Refining a nanobody against a superoxide dismutase maturation protease

The starting design is a nanobody that rests its CDR3 loop against strands of the target, the nickel-type superoxide dismutase maturation protease from Cyanophyceae. Its other CDRs and framework meet nearby loops.

Target: MVLWLLRQRRRFRVVGASMLPLLEPGVEVLIDPSAYRQQRPQPGDLVVADHPRQPGLLLIKWVVYVDADGCFLQGLNAMESTDSRKFGLVPWAGLVGQVVCRLP

Starting design: QVQLQESGGGLVQSGGSLRLSCAASRNISSFLIMGWYRQAPGNQRELVASISSDGSTAYVDSVKGRFTISRDIAENTVYLQMNSLNPEDTAVYYCKGTELRRLRLYEYWGKGTQVTVSS

Predicted complex (target, then binder):
């Protein structure tokens, strides 16, 4: 059970200022990559996702709304966020996982 | 659940000042960030100024030096002091608050207050 839980968690280091003041650049968060295998995200969830137009670029944002094709994601810091206001919905396949906690 | 109520808008001559207030129905210390946005006719709603839970502030370039965001935690109120107003500042001004509860972010908006700057 403990190994199963550790195997299901993934670290993500925050880059950029888009989630200030909640998440400072360089802070690590723990994500659950299985969070959305059997259910869709809800508005308000904090997620890590693939950038829909730059393969390999990971984003950390929060879910503003969802529709049939994916999630509309935004950063908390409007001054420093490039998000769905620029590149549109993030498809379901682009979701990497749900943020479950901040690491010290 | 959270209600934000703006006040202090009105008609003012160019070069004048106004102070907007945003009263919250909940303790504003629980918000990660609060801010003022504005929307002129035909435009999208845009950030004007924000204040974070640690008291740090940010402004868009067009209002730096003229506008000041502040808060009074005891009164559960966020303010926008607007000096040296010009007609381009004419818009509906909205208060926004964002809080984290149980690992979810929630946004709340006020209904807006009209600011009109005559030349």
């Amino acid at each position: 059970m403990v190994l199963w839980l550790l195997r299901q968690r993934r670290r993500f280091r925050v880059v950029g200022a888009s989630m200030l003041p909640l998440l400072e650049p360089g802070v690590e968060v723990l994500i659950d990559p299985s969070a959305y295998r059997q259910q869709r995200p809800q508005p308000g969830d904090l997620v890590v996702a693939d950038h829909p137009r730059q393969p390999g670029l990971l984003l950390i944002k929060w879910v503003v709304y969802v529709d049939a094709d994916g999630c509309f994601l935004q950063g908390l810091n409007a001054m420093e966020s490039t998000d769905s206001r620029k590149f549109g919905l993030v498809p379901w396949a682009g979701l990497v996982g749900q943020v479950v906690c901040r690491l010290p | 659940q959270v209600q934000l109520q703006e006040s202090g808008g009105g008609l003012v001559q160019s070069g004048g000042s106004l102070r907007l207030s945003c009263a919250a129905s909940r303790n504003i210390s629980s918000f990660l960030i609060m801010g003022w946005y504005r929307q002129a006719p035909g435009n999208q709603r845009e950030l004007v100024a924000s204040i974070s839970s640690d008291g740090s502030t940010a402004y868009v370039d067009s209002v730096k030096g003229r506008f000041t965001i502040s808060r009074d935690i005891a009164e559960n109120t966020v303010y926008l002091q607007m000096n040296s107003l010009n007609p381009e500042d004419t818009a509906v001004y909205y208060c926004k608050g964002t809080e984290l509860r149980r690992l979810r972010l929630y946004e709340y908006w006020g209904k807006g207050t009209q600011v009109t700057v005559s030349s």

Numbering is sequential along each chain, with no antibody scheme, and residues are the binder's unless marked as the target's. All structures and binding effects here are computed, not measured.

In CDR3, R104 forms a salt bridge with target D45 and a hydrogen bond with target Q42. L105 makes a backbone hydrogen bond with target G44 and lies against target L46 and W62, the latter also touched by E107. L32, I33 and T98 gather around target L76, with L32 also reaching target L22. S52 meets target P21, while L47 and V60 contact target M79. This is the first working design, the best so far, against which a mutant is judged.

1. What's the verdict on L103G+L105D+E107F? Very unfavourable, with much weaker predicted binding and no reliable pose. L103 only grazes the target, but D105 puts a charge where leucine lies against target L46 and W62. That is a plausible cause, though the glycine and phenylalanine may contribute.

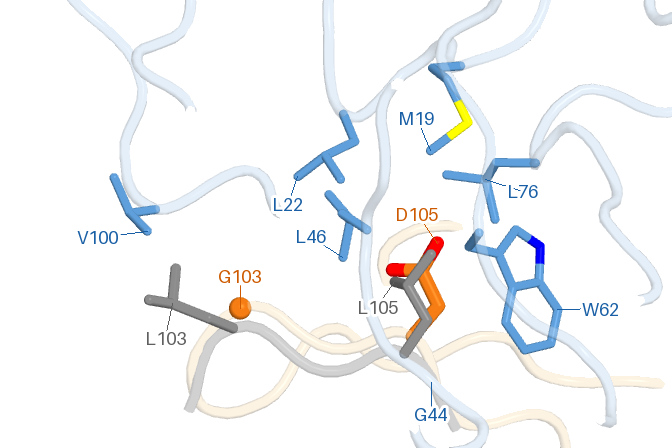
L105D and L103G on the earlier pose near target G44, L46, W62 and V100, with old side chains gray, new ones orange and target residues blue. Throughout, dashed lines are the polar contacts of just the one model drawn; only those that persist from model to model count as bonds in the text.

2. True or false: S52F+L103S+E107V would cost the binder some affinity. True; the predicted loss is large, and the mutant finds no dependable placement. A bulky ring replaces the serine beside target P21, position 103 turns polar, and valine shortens the side chain meeting target W62. Their effects cannot be separated.

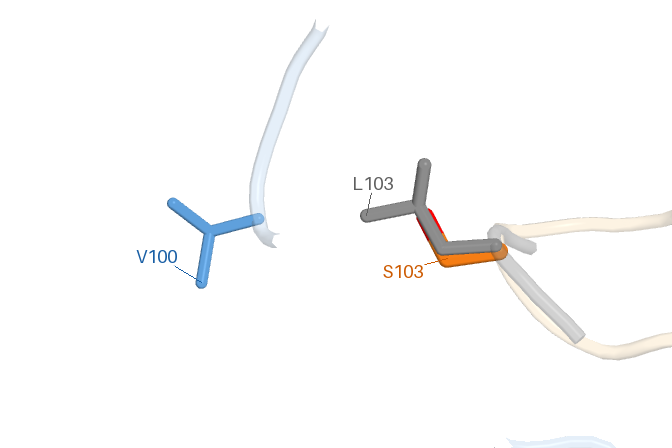
L103S on the earlier pose, beside target V100.

3. Is E107F alone worth synthesizing for tighter binding? No, it is predicted to bind worse. An aromatic ring might seem a natural partner for target W62, yet the pose becomes uncertain. This spot may suit a flexible, polar side chain better.

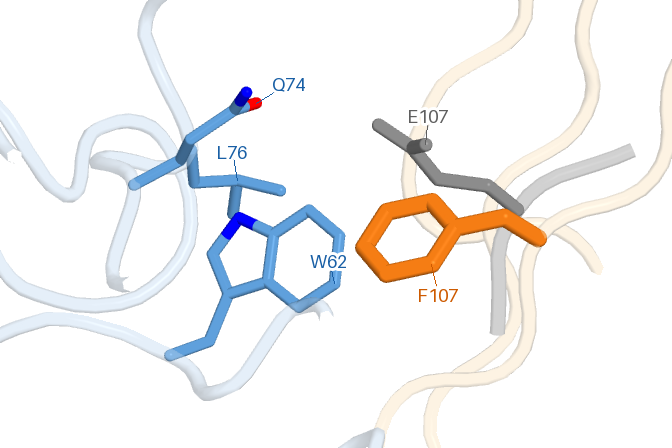
E107F near target W62, Q74 and L76.

4. Gain, loss or no change from A58S+T98I+R102G? A predicted gain, and this becomes the working design. I98 keeps threonine's contact with target L76 and adds target W62, plausibly because a larger hydrocarbon side chain suits that greasy patch. S58 brushes target M79, and position 102 has no lasting contact before or after. Target L76 gains L105 as a partner and loses L32. No single mutation can claim the credit.

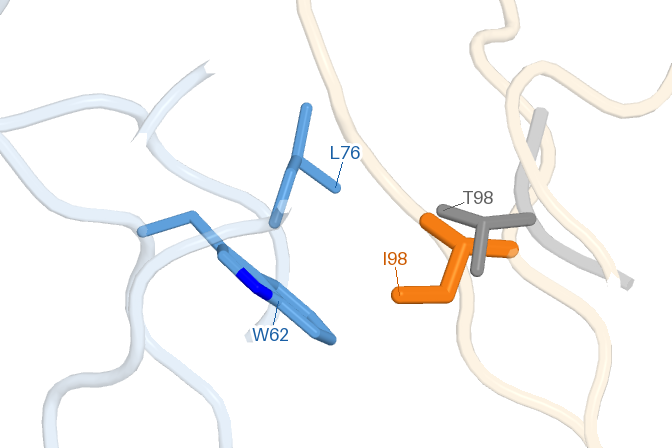
T98I beside target W62 and L76.

5. What's the verdict on L32Y+L100V+R104Y? Strongly unfavourable for predicted binding, with no trustworthy pose. Tyrosine cannot reproduce the salt bridge from R104 to target D45, and Y32 may crowd target L22, which L100 only skims. Either tyrosine could be responsible.

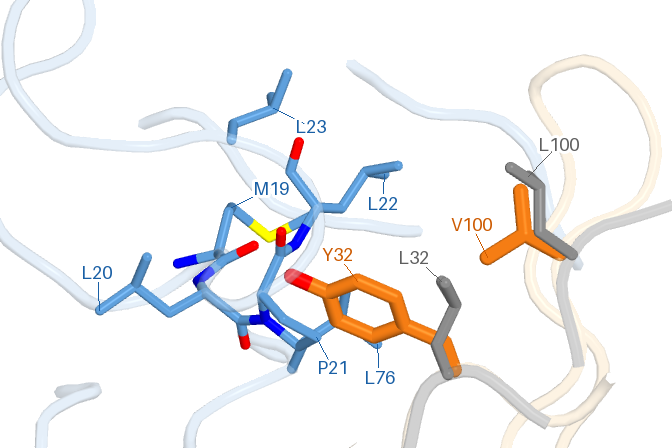
L32Y and L100V on the earlier pose, near target P21, L22 and L76.

6. True or false: S52I+Y59D+E107W would weaken binding. True, in the prediction. I52 still meets target P21, and position 59 still just brushes target M79. W107 spans target W62 and V64, but I98 loses target W62, so the large ring may merely trade one contact for another.

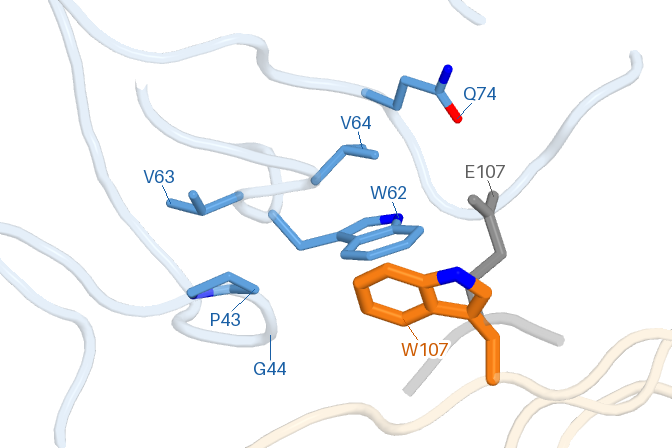
E107W near target W62, V64 and Q74.

7. Is R104Q+L105N+E107D worth making? No, it is expected to bind far worse, and its placement is unreliable. Q104 lacks the charge that pairs with target D45, N105 brings a polar amide to target L46, W62 and L76, and D107 has less reach toward target W62. These losses probably compound.

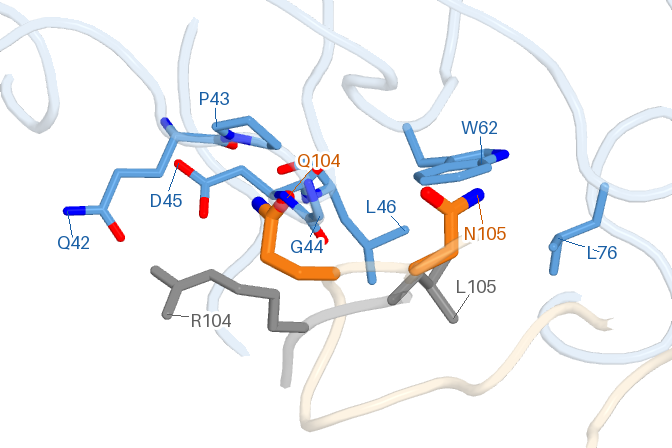
L105N and R104Q on the earlier pose, near target Q42, D45, L46 and W62.

8. Gain, loss or no change from S30I+E107Q? A gain in the model, so both mutations join the working design. Q107 touches target W62 as glutamate did, with similar length but no charge, while position 30 stays without steady contact. Three contacts lapse: S52 with target P21, I98 with target W62, and L105 with target L76. Removing the charge may help, but the contacts do not explain the gain.

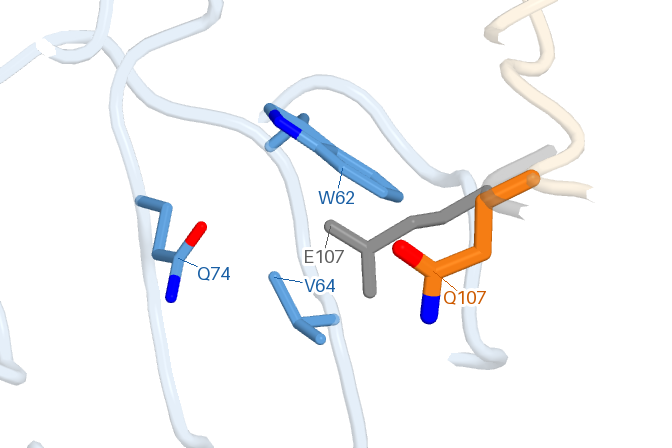
E107Q near target W62, V64 and Q74.

9. What's the verdict on I33V+S58D+Q107S? Predicted binding is much weaker, and no convincing pose emerges. In the working design, I33 lies against target P21 and L76, S58 against target M79, and Q107 against target W62. The mutant shortens two of these side chains and puts a charge beside the methionine, perhaps loosening all three sites.

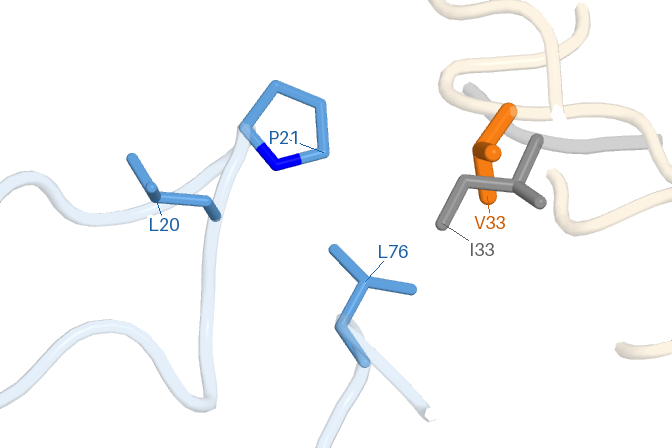
I33V near target L20, P21 and L76.

10. True or false: I98W+L103I+L105V would cost affinity. True, and the modelled cost is large, with the pose left in doubt. All three stay hydrophobic, which suggests that shape matters too. Tryptophan may be too big beside target L76, while branching nearer the backbone could spoil the fit of 103 on target V100 and of 105 on target L46 and W62.

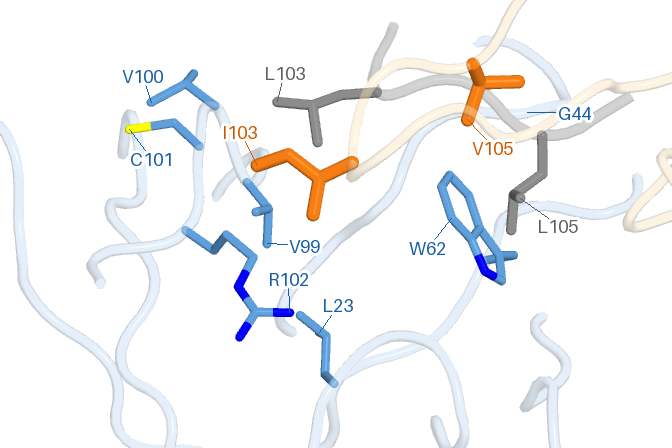
L103I and L105V near target G44, W62 and V100.

11. Is R104V+L105F worth synthesizing? No, predicted binding falls sharply and the mutant has no settled position. Valine can make neither the salt bridge to target D45 nor the side-chain hydrogen bond to target Q42. F105 may also be too bulky to keep its backbone paired with target G44.

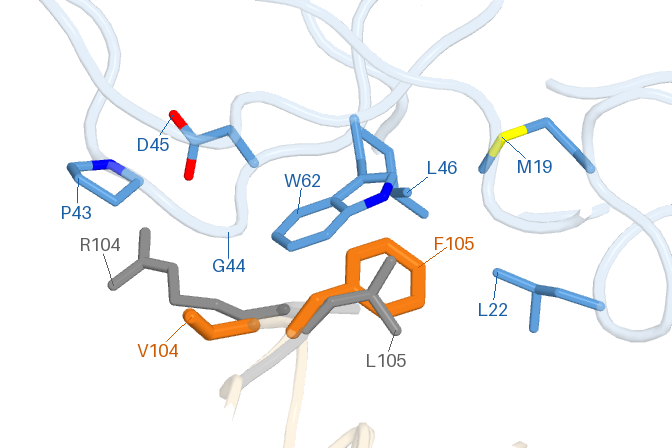
L105F and R104V on the earlier pose, near target G44, D45, L46 and W62.

12. Gain, loss or no change from D54V? A computed gain, carried into the working design. Neither aspartate nor valine at this CDR2 position holds a steady contact with the target. However, L32 regains target L76 and S52 regains target P21. The benefit is therefore probably indirect, perhaps through the loop's shape or the removal of its charge.

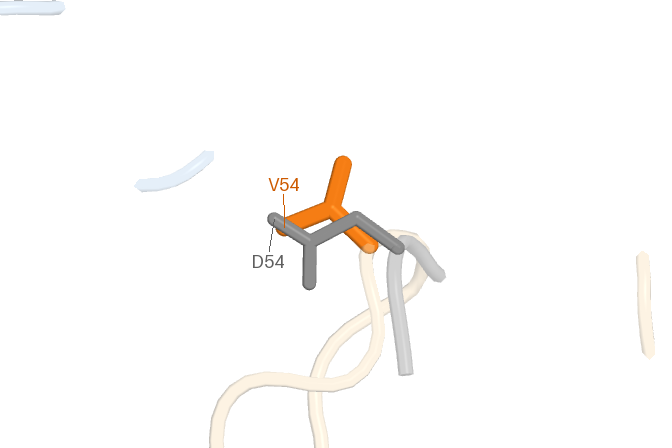
D54V, with no target residue close enough to be drawn.

13. What's the verdict on I33S+L103G? Very unfavourable in the model, and the binder shifts. G103 gives up leucine's contact with target V100 for backbone hydrogen bonds to target L46 and Q98. S33 keeps target P21 but exchanges target L76 for L22. S50 and I98 pick up target P21, and I98 also reaches target L22. Meanwhile L32 leaves target L76, L47 leaves target M79, and S52 leaves target P21. The new contacts apparently cannot repay the lost hydrophobic fit.

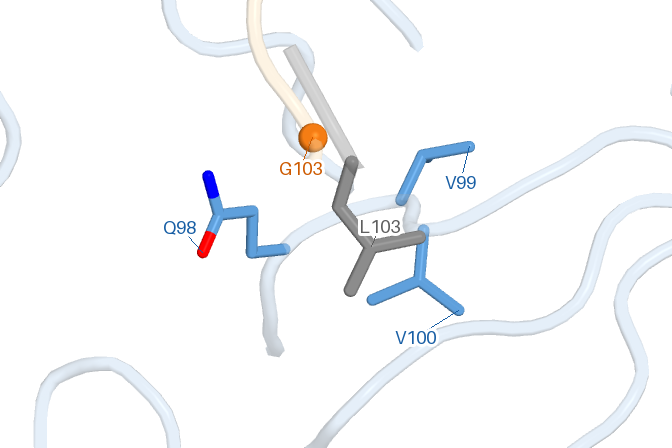
L103G near target Q98, V99 and V100, with the old binder laid onto the new pose.

14. True or false: L32F would weaken binding. True; predicted binding drops steeply, and the pose is no longer credible. Leucine fits against target L22 and L76, and phenylalanine is just as greasy but larger and flatter. This single mutation suggests a site that selects for shape, consistent with the earlier mutant carrying Y32.

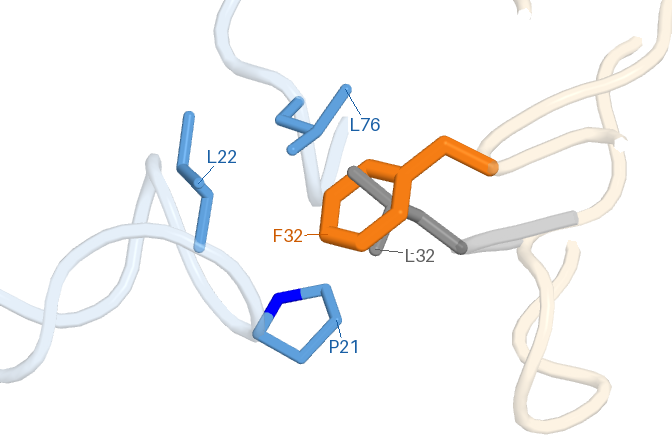
L32F near target P21, L22 and L76.

15. Is I33V+V54D+S58N worth making for tighter binding? No, it is predicted to bind worse. One carbon short of isoleucine, V33 only skims target P21 and L76. N58 keeps the contact with target M79, and D54 still has no steady partner. Thinner packing at 33 and the reversal of the helpful D54V mutation could both contribute.

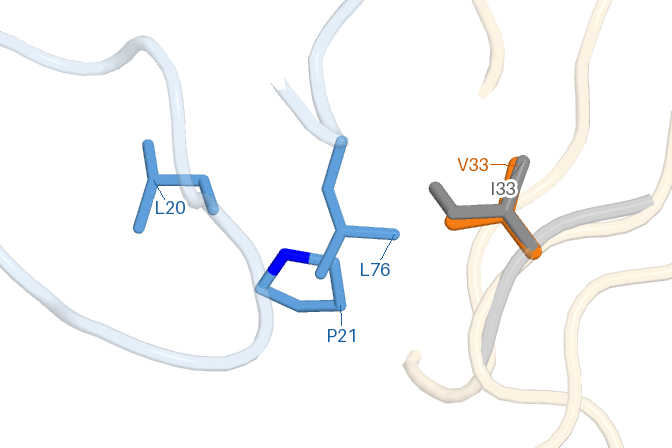
I33V beside target L20, P21 and L76.

16. Gain, loss or no change from S52R? A large predicted loss. Arginine still touches target P21, but target L22 passes from L32 to L100. A long, charged side chain may fit poorly here and disturb the neighbouring packing, though this modest change in contacts does not fully explain so large a drop.

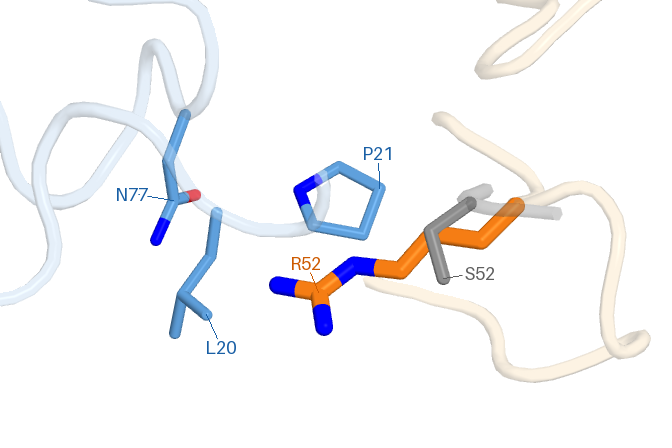
S52R near target L20, P21 and N77.

17. What's the verdict on L32K+S58A? Strongly unfavourable for computed binding, with no reliable placement. Lysine brings a charge to the hydrophobic site at target L22 and L76, and alanine removes a hydroxyl beside target M79. Since the starting design docks with A58, K32 is the likelier cause.

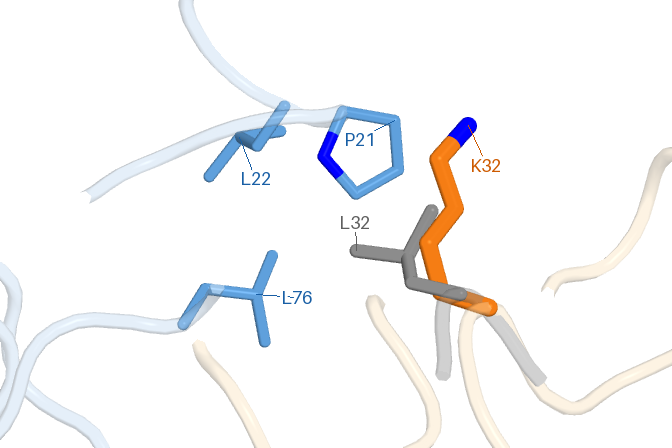
L32K near target P21, L22 and L76.

18. True or false: L103G+R104Q+L105P would cost the binder affinity. True, a great deal by prediction, and the pose is uncertain. G103 has no side chain for target V100, and Q104 has no charge for target D45. Proline lacks the backbone NH that may be needed to pair with target G44, and cannot reach as leucine does across target L46 and W62.

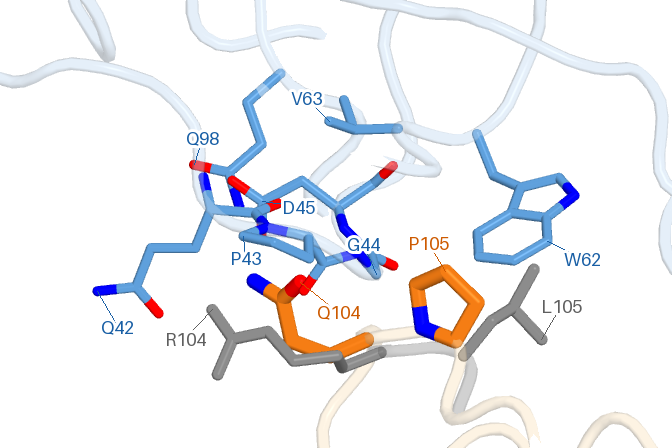
L105P and R104Q on the earlier pose, near target Q42, G44, D45 and W62.

The best design overall is mutant 12, carrying S30I+D54V+A58S+T98I+R102G+E107Q. It is predicted to bind far better than the start, with a confidently modelled interface.

Final design: QVQLQESGGGLVQSGGSLRLSCAASRNISIFLIMGWYRQAPGNQRELVASISSVGSTSYVDSVKGRFTISRDIAENTVYLQMNSLNPEDTAVYYCKGIELRGLRLYQYWGKGTQVTVSS

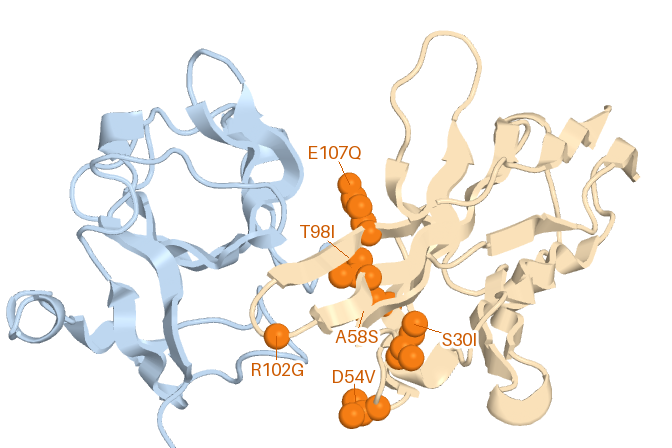
The final complex, with the target pale blue, the binder pale orange and side chains that differ from the start as orange spheres.

For this target, the predictions favour keeping the CDR3 stretch intact: L103 on target V100, positively charged R104 at target D45 and Q42, and L105 on target L46 and W62 with its backbone bonded to target G44. Every mutant altering this stretch fares far worse, although none changes just one residue.

Around target P21, L22 and L76, the models favour medium-sized aliphatic side chains at L32, I33 and I98, with a small serine at 52. L47, S58 and V60 cover target M79. Flexible, neutral Q107 suits target W62, and valine beats aspartate at 54 without steady contact. The changes to avoid, by these predictions, are aromatic rings at 32 or 107, arginine at 52 and, less certainly, a charge at 32 or shorter side chains at 33.